The binder covers a mostly helical surface of the transcription elongation factor GreA from a Candidatus Colwellbacteria bacterium, where charged side chains surround small nonpolar residues and a tryptophan. The binder is a 93-residue helical miniprotein. All structures and binding effects here come from calculation, not experiment.

Target: MAKEVKEYLTIEKKKELELELNNLKTVRRKEIADAIEWSKSLGDLAENAEYSQAREDQARCEARIGELETILQNAIITNSNESRNGVSVGSVVVVNNMESEEINTFTIVGSEEVDLDSGKISNESPLGSALLGKNEGDTVTFMAPKGQVNYKIKKIN

Starting design: SEEEYKREQKKFLAKKFAEMRKIIKEEEDEEVKEQLQDLRIAFMAAPNYKSAEKAFERMEKQNENFHEKVRELGREFLEELEEFEREMRRRLR

Computed backbone of the complex, before any changes:
């Protein structure tokens, strides 16, 4: 069974790789072909060295093109690599219940995407709203049906 | 004649590319080596001054990490190529 390799990219990185691919296909490939033809016109010894090197460069160019095409075909776009200034909608938050020491993971979502079995909680819920805007290391307090609960934020993804 | 110009151009460029190949072989920094290889290919593809200058400017603009050593070698090559062309125009008038 073959394992599929997934590539996780920001949108910015994806655009960078697309530009590289386009340059390789529209500029560099032709440059190398022209260099190969010019090197063939040089005669015996120079033709051998310059021609051989140009053919190696051709192989590297084609390999890089294939690599980039594979990366871009398998790419999964992730959210920004910009610094986050606290919990927001879309954040994955790892918390520690300060009394029980239990570790829980929640994803803050809009009310239409709530899925309590997978830990997706509404930004409008008592817990979700208490987490919004908080930073790693902060303590949040919210009212649950059985009383007040205190969580400490361990990690924000 | 144009045939004489092309013969002299091939001799000039073959010498310069052989020198560049030696520099690349002796270079220890892999990023610089790769940039020098790219430069060599671009100049081989564009063997007259105008074309080479344009190719060089494109490379500088497109590579935010263009190493100063590569830039200096490229400018030196362009300077020598321009001088070669100027001398050939004088000789073959």
């Amino acid at each position: 069974m073959a394992k599929e390799v997934k590539e996780y990219l920001t949108i910015e990185k994806k655009k960078e790789l697309e530009l590289e691919l386009n340059n390789l296909k529209t500029v560099r490939r032709k440059e190398i072909a022209d260099a190969i033809e010019w090197s063939k016109s040089l005669g015996d010894l120079a033709e051998n060295a310059e021609y051989s090197q140009a053919r190696e460069d051709q192989a590297r160019c084609e390999a890089r093109i294939g690599e980039l095409e594979t990366i871009l075909q398998n790419a999964i776009i992730t959210n920004s690599n910009e610094s986050r200034n606290g919990v927001s909608v879309g954040s994955v938050v790892v918390v520690n219940n300060m009394e029980s020491e239990e570790i829980n993971t929640f994803t803050i979502v809009g009310s239409e995407e709530v899925d309590l079995d997978s830990g997706k909680i509404s930004n409008e819920s008592p817990l979700g709203s208490a987490l919004l805007g908080k930073n790693e290391g902060d303590t949040v307090t919210f009212m649950a049906p059985k009383g007040q609960v205190n969580y400490k934020i361990k990690k924000i993804n | 004649s144009e045939e004489e110009y092309k013969r002299e151009q091939k001799k000039f460029l073959a010498k310069k590319f052989a020198e560049m190949r030696k520099i690349i072989k002796e270079e220890e920094d892999e990023e610089v080596k790769e940039q020098l290889q790219d430069l060599r290919i671009a100049f081989m593809a564009a063997p007259n001054y105008k074309s080479a200058e344009k190719a060089f400017e494109r490379m500088e603009k497109q590579n935010e990490n263009f190493h100063e050593k590569v830039r200096e070698l490229g400018r030196e090559f362009l300077e020598e190529l321009e001088e070669f062309e100027r001398e050939m125009r004088r000789r073959l008038r």

Each design adds substitutions to the template, the best binder so far, and is compared with it.

What does L13N+R40K do to the starting design?

It is predicted to bind more weakly. In the template's first helix, Leu13 rests against target Trp38, while in the second, Arg40 forms salt bridges with target Glu50 and Asp57. Polar asparagine may suit the tryptophan poorly, but no reliable pose emerges and the two effects cannot be separated.

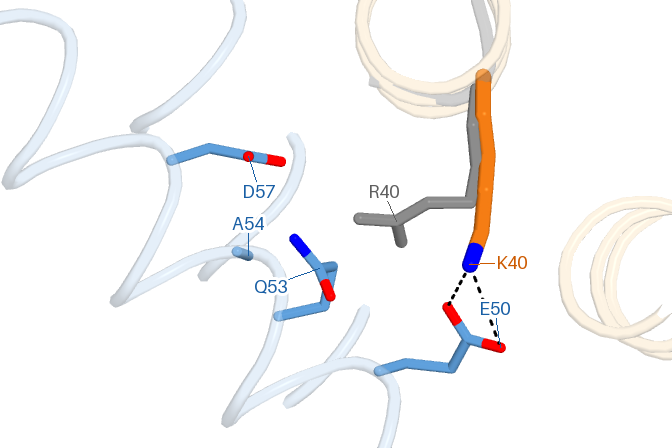
R40K near target Glu50, Gln53 and Asp57, with the old side chain gray, the new one orange and target residues blue. In every panel, a dashed line is a polar contact in that particular model; the discussion ignores those that don't recur across predictions.

How does L13Y fare?

Predicted affinity decreases, and the binder's placement is uncertain. Tyrosine could in principle stack on target Trp38, but leucine's size and shape may fit this spot better.

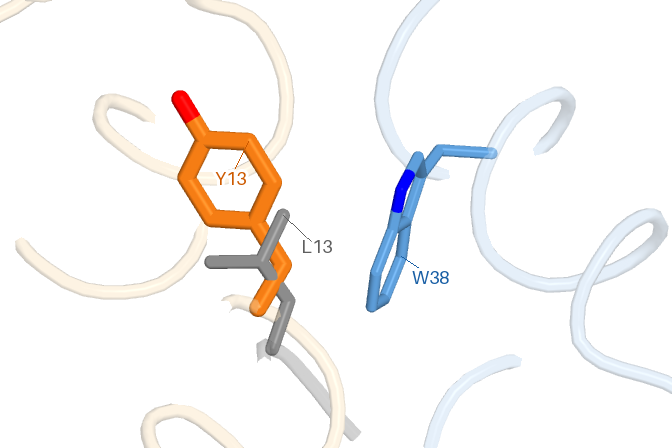
L13Y beside target Trp38.

What happens with D38Q+R40K?

Predicted affinity increases greatly, and this becomes the template. Binder Gln38 still lies against target Arg28 but lacks aspartate's salt bridge. Binder Lys40 keeps the bridge to target Glu50 and gives up the one to Asp57. These contacts alone do not explain the gain.

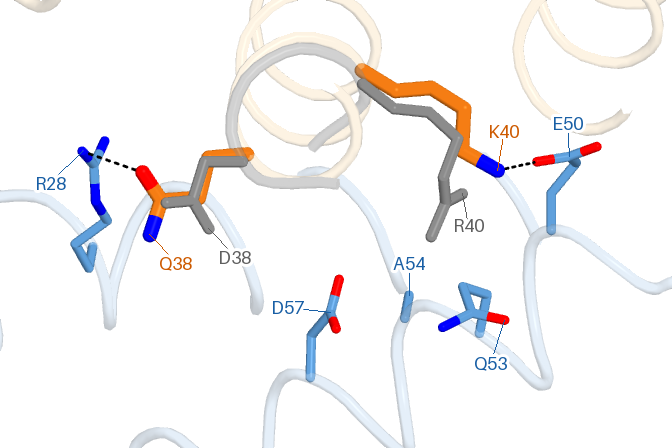
R40K and D38Q with target Arg28, Glu50, Gln53 and Asp57.

What comes of A45L+R58F?

The calculation strongly disfavors it. Binder Leu45 touches target Glu31 and Asp34, as alanine does. In the third helix, however, Phe58 loses arginine's salt bridge to target Glu31 and its packing on Val27. Binder Ile41 also slips off target Ile32 and Ala54, suggesting a disturbed fit.

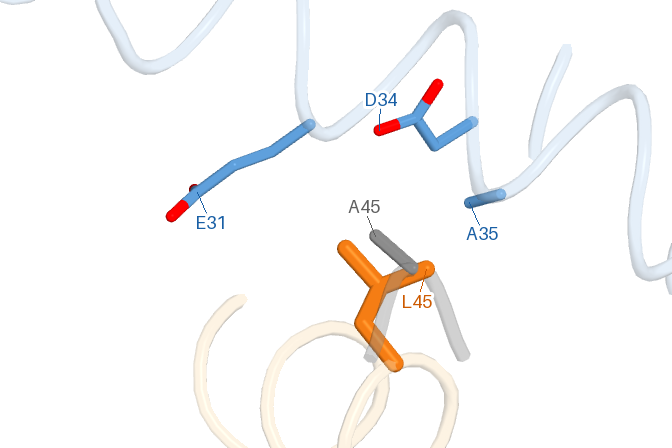
A45L beside target Glu31, Asp34 and Ala35.

How does R21Y+I41R compare?

It scores far below the template, with no dependable pose. Tyrosine cannot reproduce the salt bridge from binder Arg21 to target Glu50. Binder Ile41 nestles among target Ile32, Ala35 and Ala54, where a long, charged arginine may not fit.

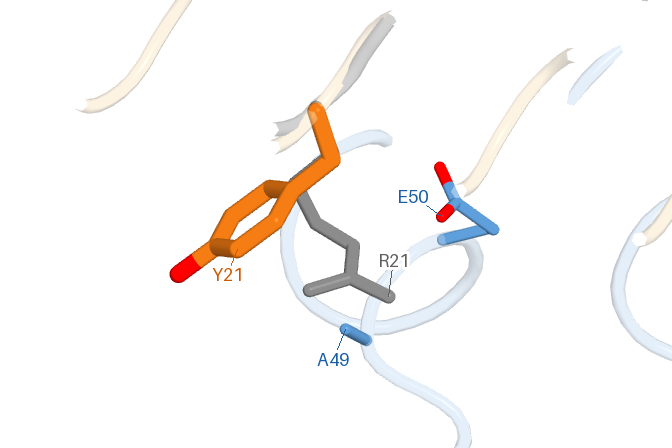
R21Y near target Ala49 and Glu50, with the variant laid onto the earlier design's pose.

What is the effect of F17Q+Q37H+I41T?

It is predicted to impair binding severely. In the template, Phe17 leans on target Trp38, Gln37 hydrogen-bonds to target Asp57, and Ile41 fills the center of the interface. Losing the aromatic contact is one plausible cause, but the pose is too uncertain to tell.

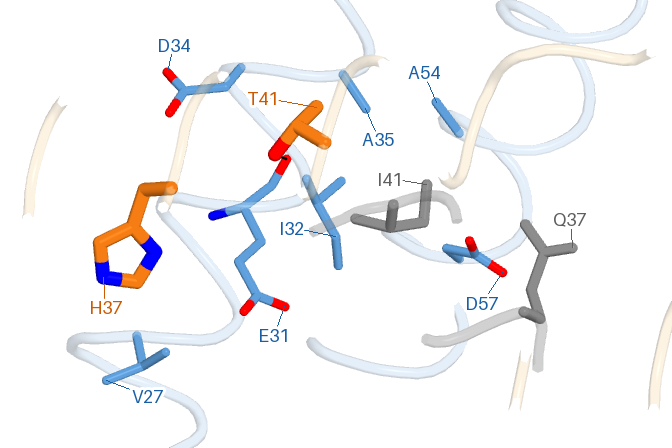
I41T and Q37H with target Glu31, Ile32, Ala35 and Asp57.

What does M59R do?

This design is predicted to bind more tightly and becomes the template. Met59, in the binder's third helix, has no lasting contact with the target, whereas arginine forms a salt bridge with target Glu31. That attraction apparently outweighs the like charge of nearby target Arg28.

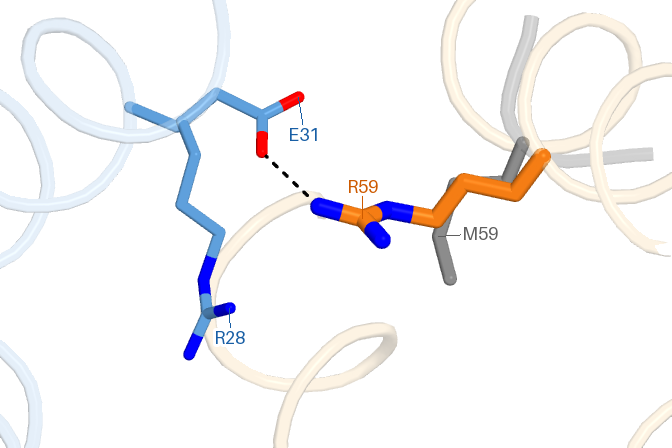
M59R with target Arg28 and Glu31.

Where does K40R+Q62E leave the binder?

Predicted affinity falls sharply. Binder Arg40 retains the salt bridge to target Glu50, but packs against Gln53 without lysine's hydrogen bond. Binder Glu62 gains a hydrogen bond to target Asn23, which glutamine only grazes, so a new bond does not guarantee a better design.

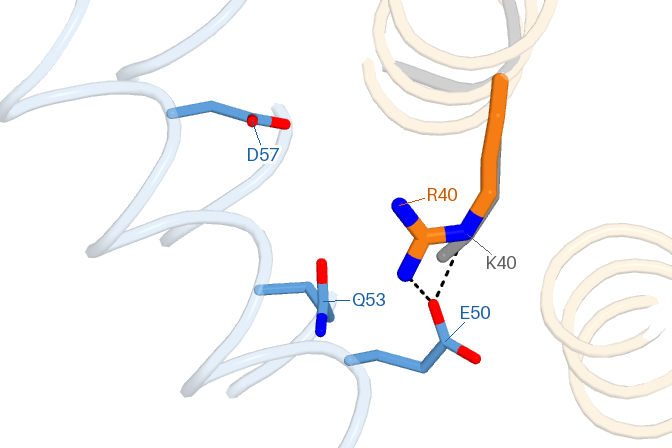
K40R with target Glu50, Gln53 and Asp57.

How does Q37R+M44L turn out?

It is strongly disfavored by the calculation. Binder Arg37 trades glutamine's hydrogen bond to target Asp57 for contact with the like-charged Arg60. Binder Leu44 touches target Ala35 and Trp38, as methionine does, but neighboring Ala45 loses target Asp34. Either repulsion or leucine's branched shape could contribute.

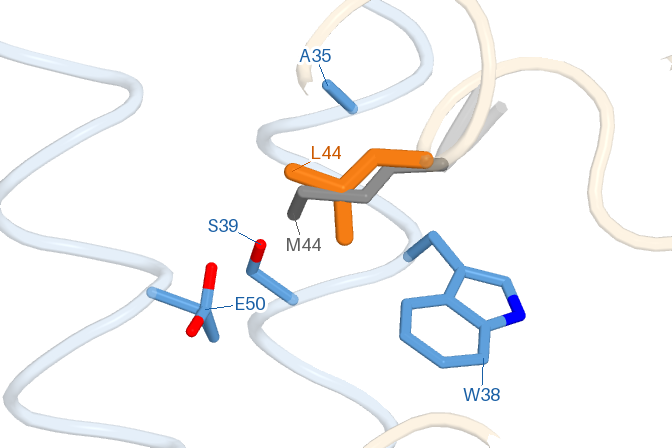
M44L with target Ala35, Trp38, Ser39 and Glu50.

What about A18K+Q37H+A45K?

The design is predicted to bind much more weakly and has no trustworthy pose. Binder Ala18 sits near target Glu50, and Ala45 against target Glu31 and Asp34. Lysines complement those charges but may lack room, and histidine may not preserve binder Gln37's hydrogen bond to target Asp57.

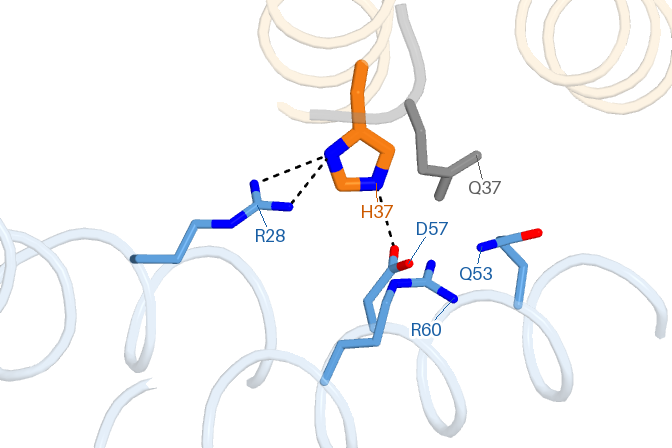
Q37H with target Arg28, Gln53, Asp57 and Arg60.

What follows from M44Y+P47F?

Predicted affinity drops steeply, and no clear pose is found. Binder Met44 lies across target Ala35 and Trp38, while Pro47, in a binder loop, brushes that tryptophan. The aromatic rings may crowd this spot, and removing proline may alter the loop.

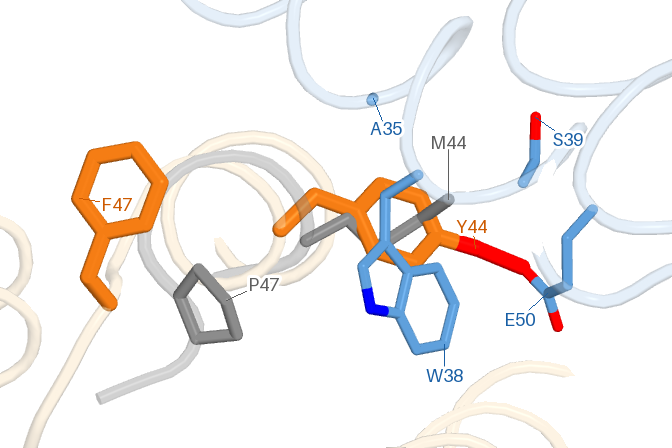
M44Y and P47F with target Ala35, Trp38, Ser39 and Glu50.

How does E34D+Q38F perform?

It scores below the template. The shorter binder Asp34 loses glutamate's faint contact with target Arg28 and Arg60. Binder Phe38 still meets target Arg28, but its ring may suit these charged surroundings less well than a polar group.

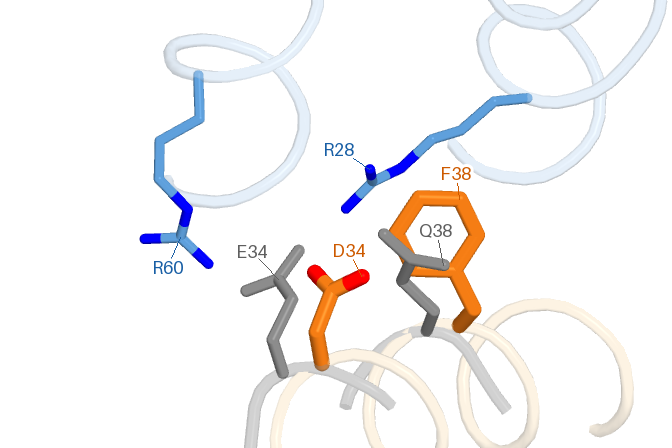
Q38F and E34D with target Arg28 and Arg60.

What does L13I+A42R+Q62R bring?

The calculation disfavors it heavily and leaves the pose unresolved. Isoleucine changes the shape that binder position 13 presents to target Trp38. The arginines add bulk and charge where binder Ala42 and Gln62 only skim target Glu31 and Asn23, respectively. No single cause can be identified.

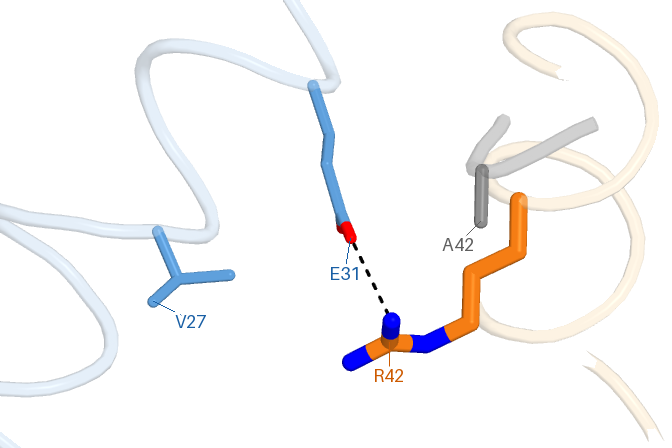
A42R near target Val27 and Glu31.

What results from Q37R+Q38D+I41S?

The combination is predicted to improve binding and becomes the template. Binder Ser41 exchanges isoleucine's broad packing for a hydrogen bond to target Asp57, replacing the one from Gln37. Binder Arg37 lies against target Asp57 and the like-charged Arg60, while Asp38 restores the salt bridge to target Arg28 despite nearby Glu31.

The backbone of binder Ala18 also gains a hydrogen bond to target Glu50, and binder Arg59 is no longer close to target Arg28. Since Q37R also appears in a disfavored design, these substitutions may work as a set.

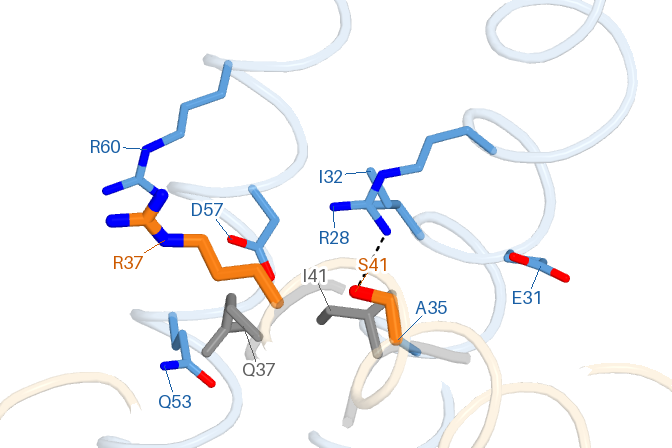
I41S and Q37R with target Arg28, Ile32, Ala35, Asp57 and Arg60.

What does K40R do on its own?

The design is predicted to bind more weakly. Arginine keeps the salt bridge to target Glu50 but again lacks the hydrogen bond to Gln53. Binder Ala18 loses its backbone bond too, although Ala14 gains contact with target Leu42. With charge unchanged, lysine's advantage probably lies in its geometry.

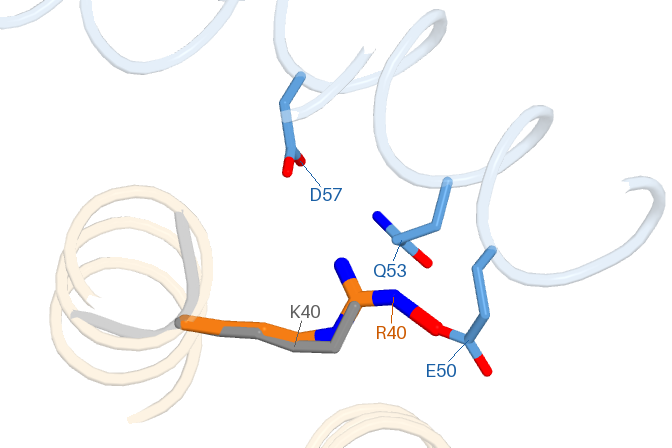
K40R beside target Glu50, Gln53 and Asp57.

The best design overall carries Q37R+R40K+I41S+M59R relative to the start, with Asp38 restored. It is predicted to bind much more tightly than the starting design, with a confidently modelled interface.

Final design: SEEEYKREQKKFLAKKFAEMRKIIKEEEDEEVKEQLRDLKSAFMAAPNYKSAEKAFERREKQNENFHEKVRELGREFLEELEEFEREMRRRLR

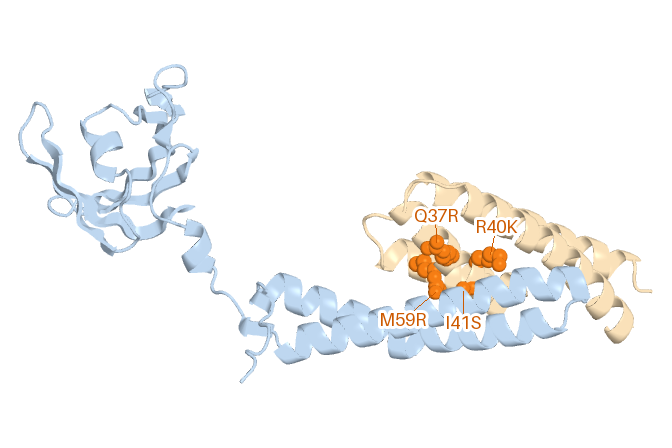
The final complex, with the target pale blue, the binder pale orange and side chains that differ from the start as orange spheres.

The predictions favor a binder that covers target Trp38 with the nonpolar Leu13, Phe17 and Met44, while its Lys10 hydrogen-bonds to the backbone of target Ser41. Around this patch they favor matched charges: binder Arg21 and Lys40 at target Glu50, binder Arg59 at target Glu31, and binder Glu34 and Asp38 at target Arg28, though glutamine also serves at 38. Binder position 41 can pack as isoleucine or, alongside Arg37 and Asp38, hydrogen-bond to target Asp57 as serine.

The clearest substitutions to avoid in the binder are tyrosine at 13 and arginine in place of Lys40, each disfavored alone. Larger side chains at 18, 41, 42, 44 and 45, and removal of Phe17, Arg21 or Arg58, also fare poorly in the calculation, though only in combinations that leave their individual effects uncertain.